# Minibinder design against a Pedobacter DUF4253 domain-containing protein

The starting design was a helical minibinder of 94 residues that lay with its first helix across the strands of the target, a DUF4253 domain-containing protein from Pedobacter. Nothing here was made or assayed: all structures and outcomes were computed.

Target sequence: MNIKKIVYNDYENFNGESFLELEQALDLFQKLNWQKGTFLYFDVNPTETFQIFYQEEGLYLIEIANDSDDMIYLQKFAKEEEIQNLIQYYFEHQVVLNDGFYPVPIETKTLSDVIRETN

Starting binder: MSDEKRSLVRYIRNLLRGNNEVVDDVKEKMKAGGAYSEEQNRLLDEFLEEFSELAEETREMLKNAEDATVEELREMIRRLKEAFGKVKEILKLN

On helix 1, binder Arg10 formed salt bridges with target Asp43 and Asp67. Binder Tyr11, Asn14 and Leu15 gathered around target Phe39, and binder Arg17 rested on target Phe53 while pairing with Glu63. From helix 3, binder Phe84 packed against the target's own Tyr11.

## Step 1: p.Arg10Val + p.Tyr11Met

Computed binding went down from the starting level. Binder Val10 lay against target Tyr41 but lost arginine's salt bridges and its hydrogen bonds to the backbone of target Asn45 and Pro46. Binder Met11 still covered target Val7 and Phe39, without the backbone hydrogen bond to Tyr41.

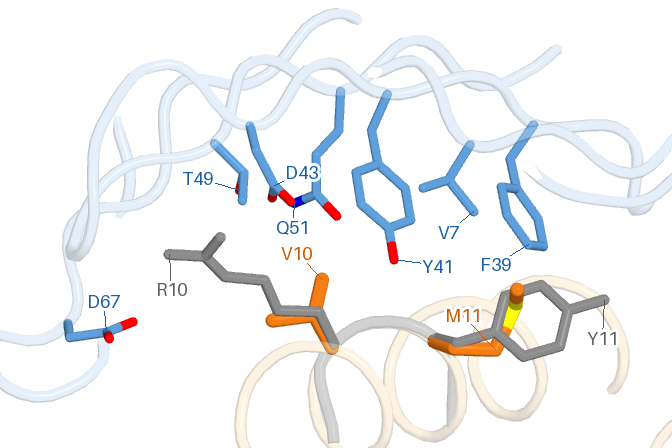
p.Arg10Val + p.Tyr11Met near target Phe39, Tyr41 and Asp43, with old side chains gray, new ones orange and target residues blue. Dashes in these pictures mark polar contacts in a single prediction; the text follows the consensus of the predictions, so the two can differ.

## Step 2: p.Tyr11Arg + p.Lys63Tyr

This pair underperformed the starting design in silico. Binder Arg11 gained a salt bridge to target Glu17 but left Phe39, suggesting that charge was a poor trade for ring packing. Binder position 63, on helix 2, had no steady contact before or after.

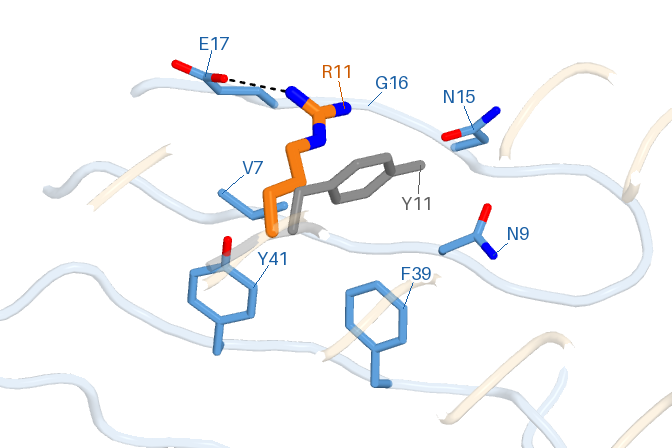
p.Tyr11Arg beside target Val7, Glu17 and Phe39.

## Step 3: p.Arg10Lys + p.Asn14Ala

These mutations were predicted to stabilize the complex and were carried forward. Binder Lys10 gave up target Asp67, but kept the Asp43 salt bridge and both backbone hydrogen bonds, and added packing on Tyr41 and Asp43. Binder Ala14 stayed on target Phe39 and Tyr41, losing a hydrogen bond to Gln51, while binder Tyr11 gained one to target Asn15. The smaller side chains may have seated the helix better, though neither was tested alone.

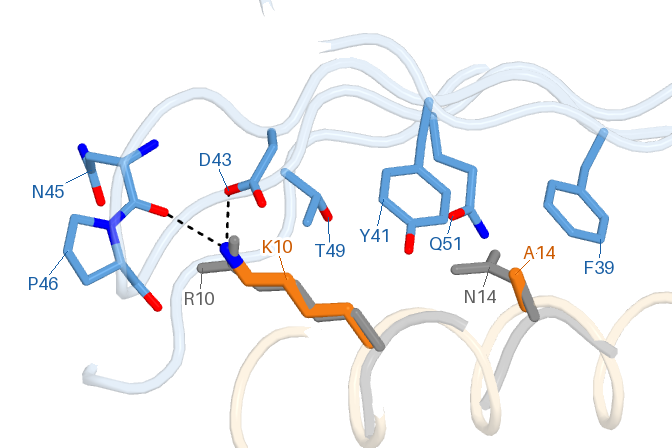
p.Arg10Lys + p.Asn14Ala against target Phe39, Tyr41 and Asp43.

## Step 4: p.Lys10Arg + p.Tyr11Met

Predicted affinity was lower than for the best design so far. Binder Arg10 reproduced most of lysine's contacts, whereas binder Met11 lost target Phe39 and Asn15. That pointed toward the missing tyrosine, although arginine may have shared the cost.

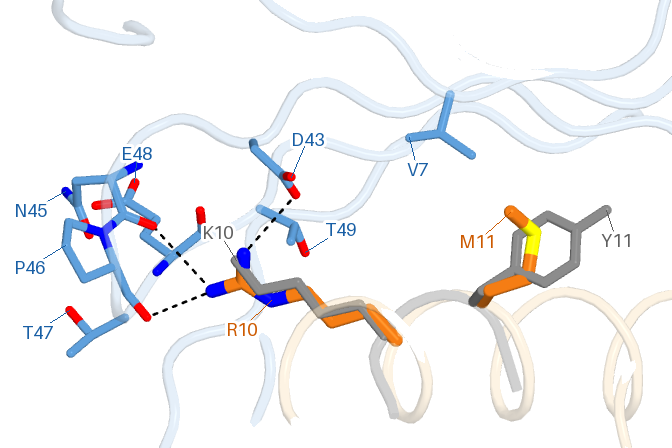
p.Lys10Arg + p.Tyr11Met near target Val7, Asp43 and Pro46.

## Step 5: p.Lys10Met + p.Tyr11Phe

The variant came out far behind in the prediction. Methionine resembles lysine in length but has no ammonium group, and binder Met10 retained only packing on target Thr49. Binder Phe11 preserved the ring contacts with target Val7 and Phe39 but neither hydrogen bond. Hydrophobic contact alone seemed insufficient here.

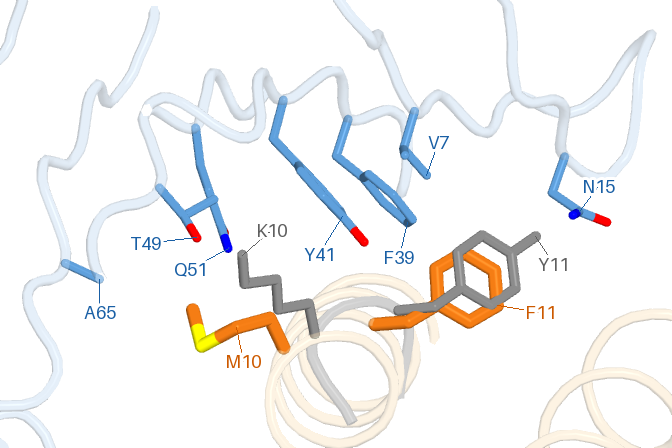
p.Lys10Met + p.Tyr11Phe beside target Val7, Phe39 and Thr49.

## Step 6: p.Arg17Ser + p.Phe84Leu

Computed binding dropped sharply. Binder Ser17 still touched target Phe53 but could not replace the salt bridge to Glu63, a plausible source of the loss. Binder Leu84 stayed on target Tyr11, as phenylalanine had.

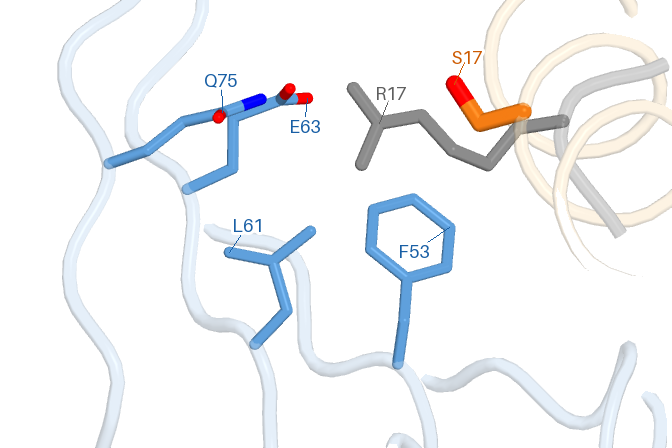
p.Arg17Ser near target Phe53 and Glu63.

## Step 7: p.Lys10Tyr + p.Arg17Tyr

The two tyrosines were predicted to destabilize the complex greatly. Binder Tyr10 hydrogen-bonded to the backbone of target Thr47 and Asp67, and binder Tyr17 lay on target Phe53, but the salt bridges to Asp43 and Glu63 were gone. Binder Arg13 took over target Glu63, apparently without making up the difference.

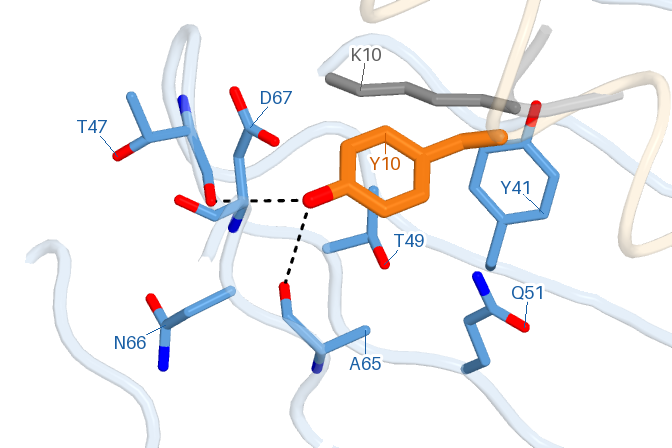
p.Lys10Tyr among target Thr47, Thr49 and Asp67.

## Step 8: p.Gly18Val + p.Asp25Tyr

This design underperformed badly in silico. Binder Gly18 had only grazed the target, whereas Val18 pressed on target Gly37, Phe39 and Phe53. Binder Tyr25 leaned on target Lys36, which binder Val22 left. The added contacts did not explain the loss, though valine may have crowded a close approach.

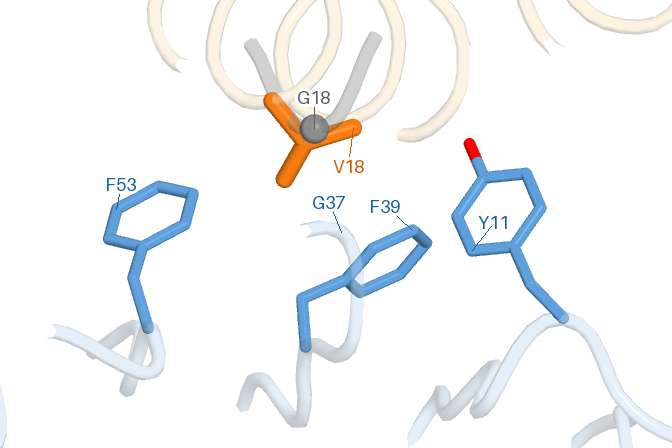
p.Gly18Val facing target Gly37, Phe39 and Phe53.

## Step 9: p.Arg17Asn + p.Lys81Ile

Predicted affinity was lower. Like serine and tyrosine, the neutral binder Asn17 kept target Phe53 and lost the salt bridge to Glu63. On helix 3, binder Ile81 gave up only lysine's faint contact with target Asn15.

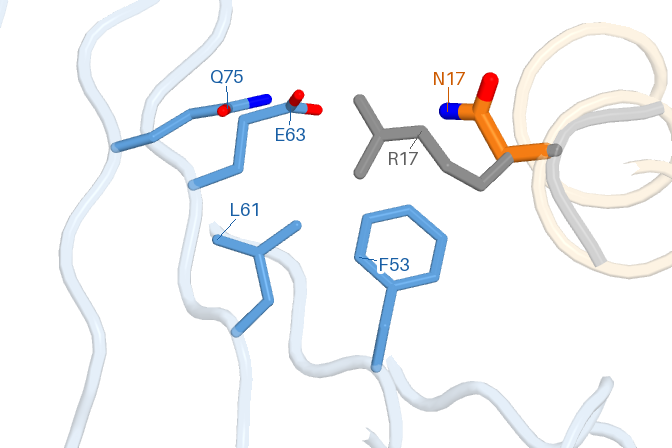
p.Arg17Asn beside target Phe53 and Glu63.

## Step 10: p.Ala14Leu + p.Arg17Tyr

The pair came out well behind in the prediction. Binder Leu14 reached beyond alanine to target Gln51 and Phe53, but binder Lys10 came off target Tyr41, and binder Ser7 lost target Lys5. Leucine may have displaced the helix, although binder Tyr17 also forfeited the salt bridge to target Glu63.

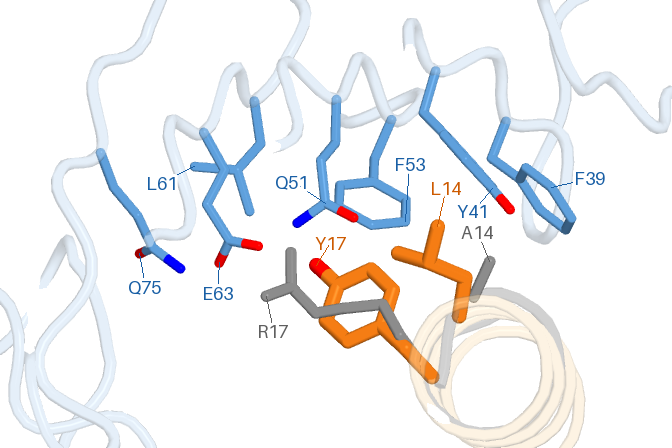
p.Ala14Leu + p.Arg17Tyr over target Phe39, Phe53 and Glu63.

## Step 11: p.Asn19Met + p.Asp25Glu

Computed binding went down. Binder Met19 lost asparagine's light contact with target Tyr11, and binder Glu25, like aspartate, only brushed target Lys36. The bond from binder Tyr11 to target Asn15 also disappeared, but these small changes offered no clear explanation.

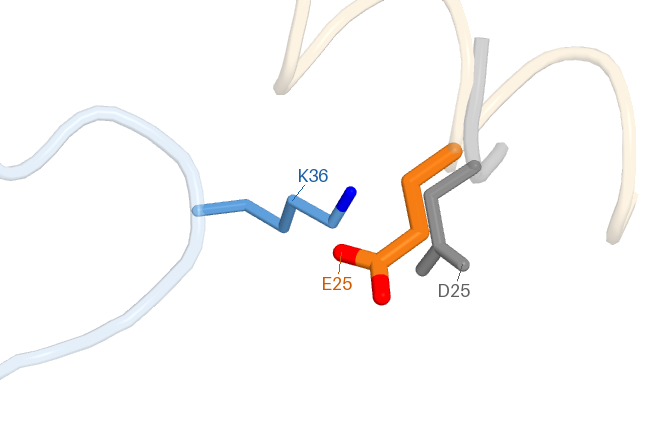
p.Asp25Glu next to target Lys36.

## Step 12: p.Arg13Phe + p.Lys88Glu

Predicted affinity was much lower. Binder Arg13 had hovered near target Asp67 and Tyr73, and Phe13 settled on Tyr73. On helix 3, binder Glu88 lost lysine's hydrogen bond to target Gln35. Both mutations removed positive charge, which probably suited this acidic target poorly.

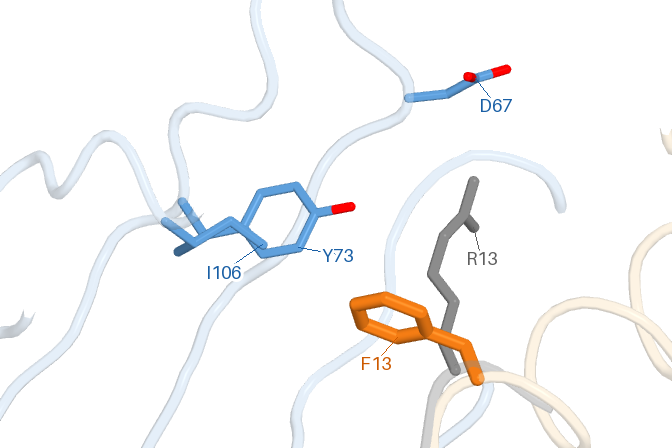
p.Arg13Phe near target Asp67 and Tyr73.

## Step 13: p.Arg13Ala + p.Phe84Trp

The complex was predicted to be strongly destabilized. Binder Ala13 had no steady contact, and binder Trp84 kept phenylalanine's place on target Tyr11. So few contacts changed that the cause was uncertain; arginine's attraction to nearby acidic residues may have mattered, as may tryptophan's bulk.

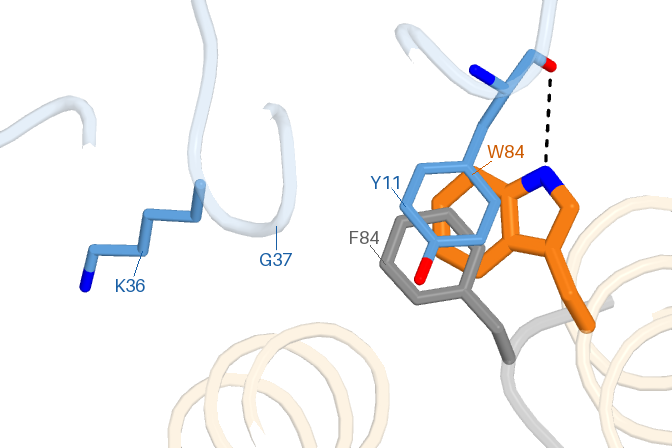
p.Phe84Trp beside target Tyr11, Lys36 and Gly37.

## Step 14: p.Ser7Asp + p.Met61Leu

This variant outperformed the best design so far in silico and replaced it. Binder Asp7 turned serine's hydrogen bond with target Lys5 into a salt bridge, despite the like charge of target Asp43 nearby. Binder position 61 made no steady contact with either side chain, but its helix 2 neighbor Lys63 engaged target Met71 and Glu107, and binder Glu21 bonded to target Gln55. The Lys5 pairing was the most direct explanation, though an indirect effect of leucine remained possible.

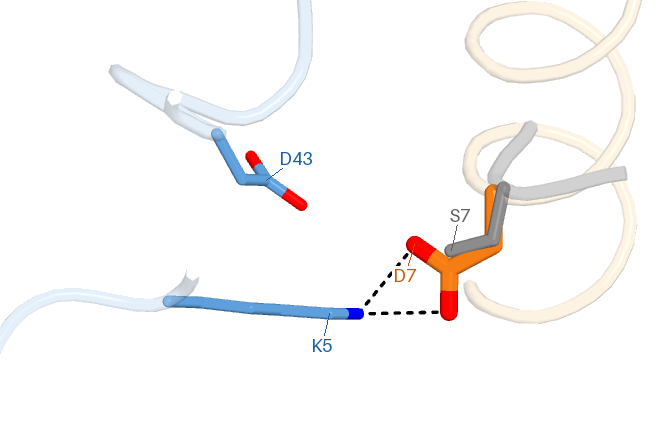
p.Ser7Asp with target Lys5 and Asp43.

## Step 15: p.Tyr11Arg + p.Arg17Pro

Computed binding fell steeply. Binder Arg11 paired with target Glu17 but abandoned Val7, Phe39 and Tyr41. Binder Pro17 kept target Phe53 and lost Glu63; lacking a backbone amide hydrogen, it may also have strained helix 1.

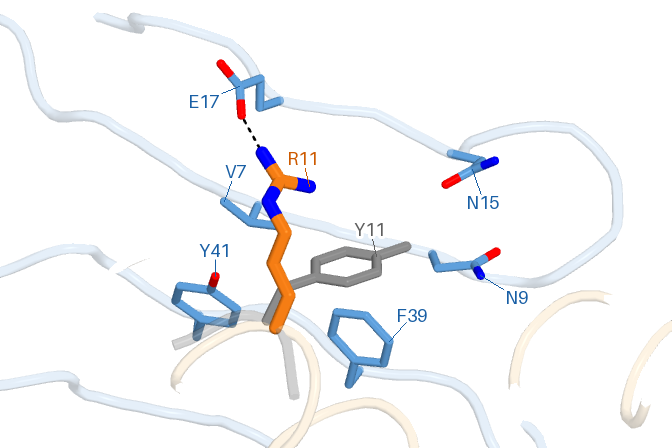
p.Tyr11Arg near target Val7, Glu17 and Phe39.

## Step 16: p.Asp7Leu + p.Lys10Tyr

The design finished far behind in the prediction, and its pose shifted. Binder Leu7 contacted target Tyr41 and Asp43 but lost the Lys5 salt bridge. Of lysine's partners, binder Tyr10 kept only target Thr49. Binder Arg13 also lost its hold on target Asp67 and Tyr73, suggesting that the two replaced charges had helped position the helix.

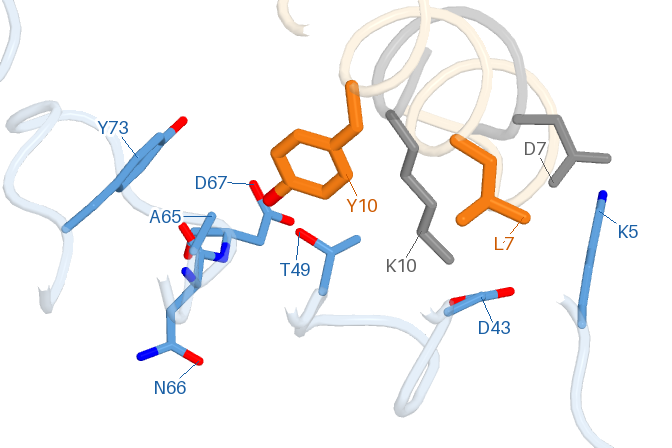
p.Asp7Leu + p.Lys10Tyr near target Lys5, Asp43 and Thr49.

## Step 17: p.Gly18His + p.Glu21Met

Predicted affinity was far lower. Binder His18 filled the space by target Gly37 and Phe39, and binder Met21 traded the hydrogen bond to target Gln55 for packing on Phe53 and Leu61. Further along, binder Lys10 lost its bond to target Pro46. As with valine, bulk at position 18 may have disturbed the helix's seating.

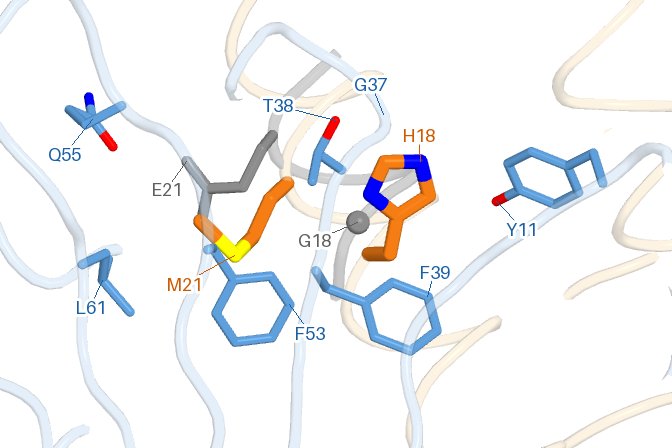
p.Gly18His + p.Glu21Met against target Gly37, Phe39, Phe53 and Leu61.

## Step 18: p.Lys10Gln + p.Arg59Tyr

Computed binding was essentially unchanged, and the mutations were not kept. Binder Gln10 held target Asp43 through a hydrogen bond and stayed on Tyr41 and Thr49, but lost Asn45 and Pro46. On helix 2, binder Tyr59 kept arginine's packing on target Met71 and Glu107, adding packing and a backbone hydrogen bond at Ile106. A gain there may have offset a loss at position 10.

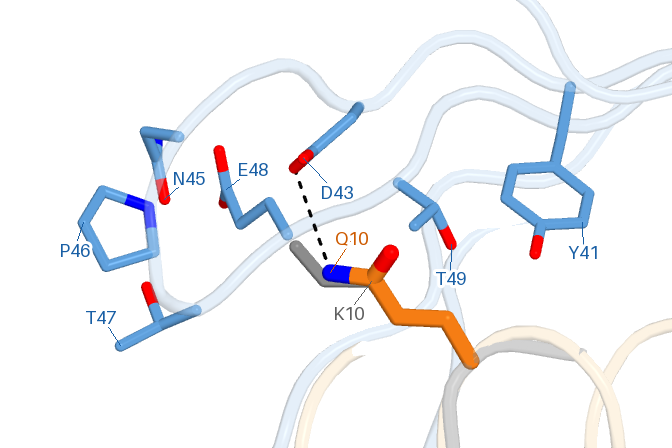
p.Lys10Gln among target Tyr41, Asp43 and Thr49.

## The final design

The best design came from step 14 and carried p.Ser7Asp + p.Arg10Lys + p.Asn14Ala + p.Met61Leu. It came out far ahead of the start in the prediction, with a confidently modelled interface.

Final binder: MSDEKRDLVKYIRALLRGNNEVVDDVKEKMKAGGAYSEEQNRLLDEFLEEFSELAEETRELLKNAEDATVEELREMIRRLKEAFGKVKEILKLN

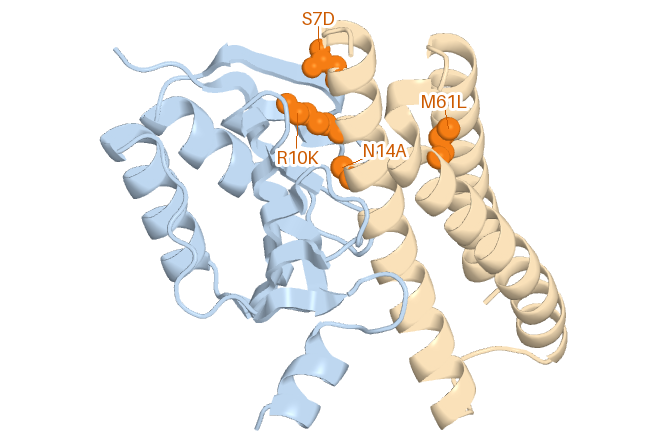
The whole final complex, with the target pale blue, the binder pale orange and side chains that differ from the start as orange spheres.

## What this target wants

The predictions favored a first helix that lies close to the target's aromatic patch, held by complementary charges. On the binder, that meant aspartate at 7 for target Lys5, lysine at 10 for target Asp43 and the adjoining backbone, arginine at 13 for target Asp67, and arginine at 17 for target Glu63 and Phe53. Among these, binder Tyr11, Leu15, a small residue at 14 and glycine at 18 suited the surface around target Phe39. Binder Arg59 and Lys63 added support at target Met71 and Glu107, Phe84 at target Tyr11, and Lys88 at target Gln35.

The predictions disfavored hydrophobic residues at binder position 10, replacing Tyr11, removing the charge at 13 or 17, and adding bulk at 14 or 18. Because every mutation came paired, these preferences remain inferences, best supported at positions 10, 11 and 17, where several substitutions agreed.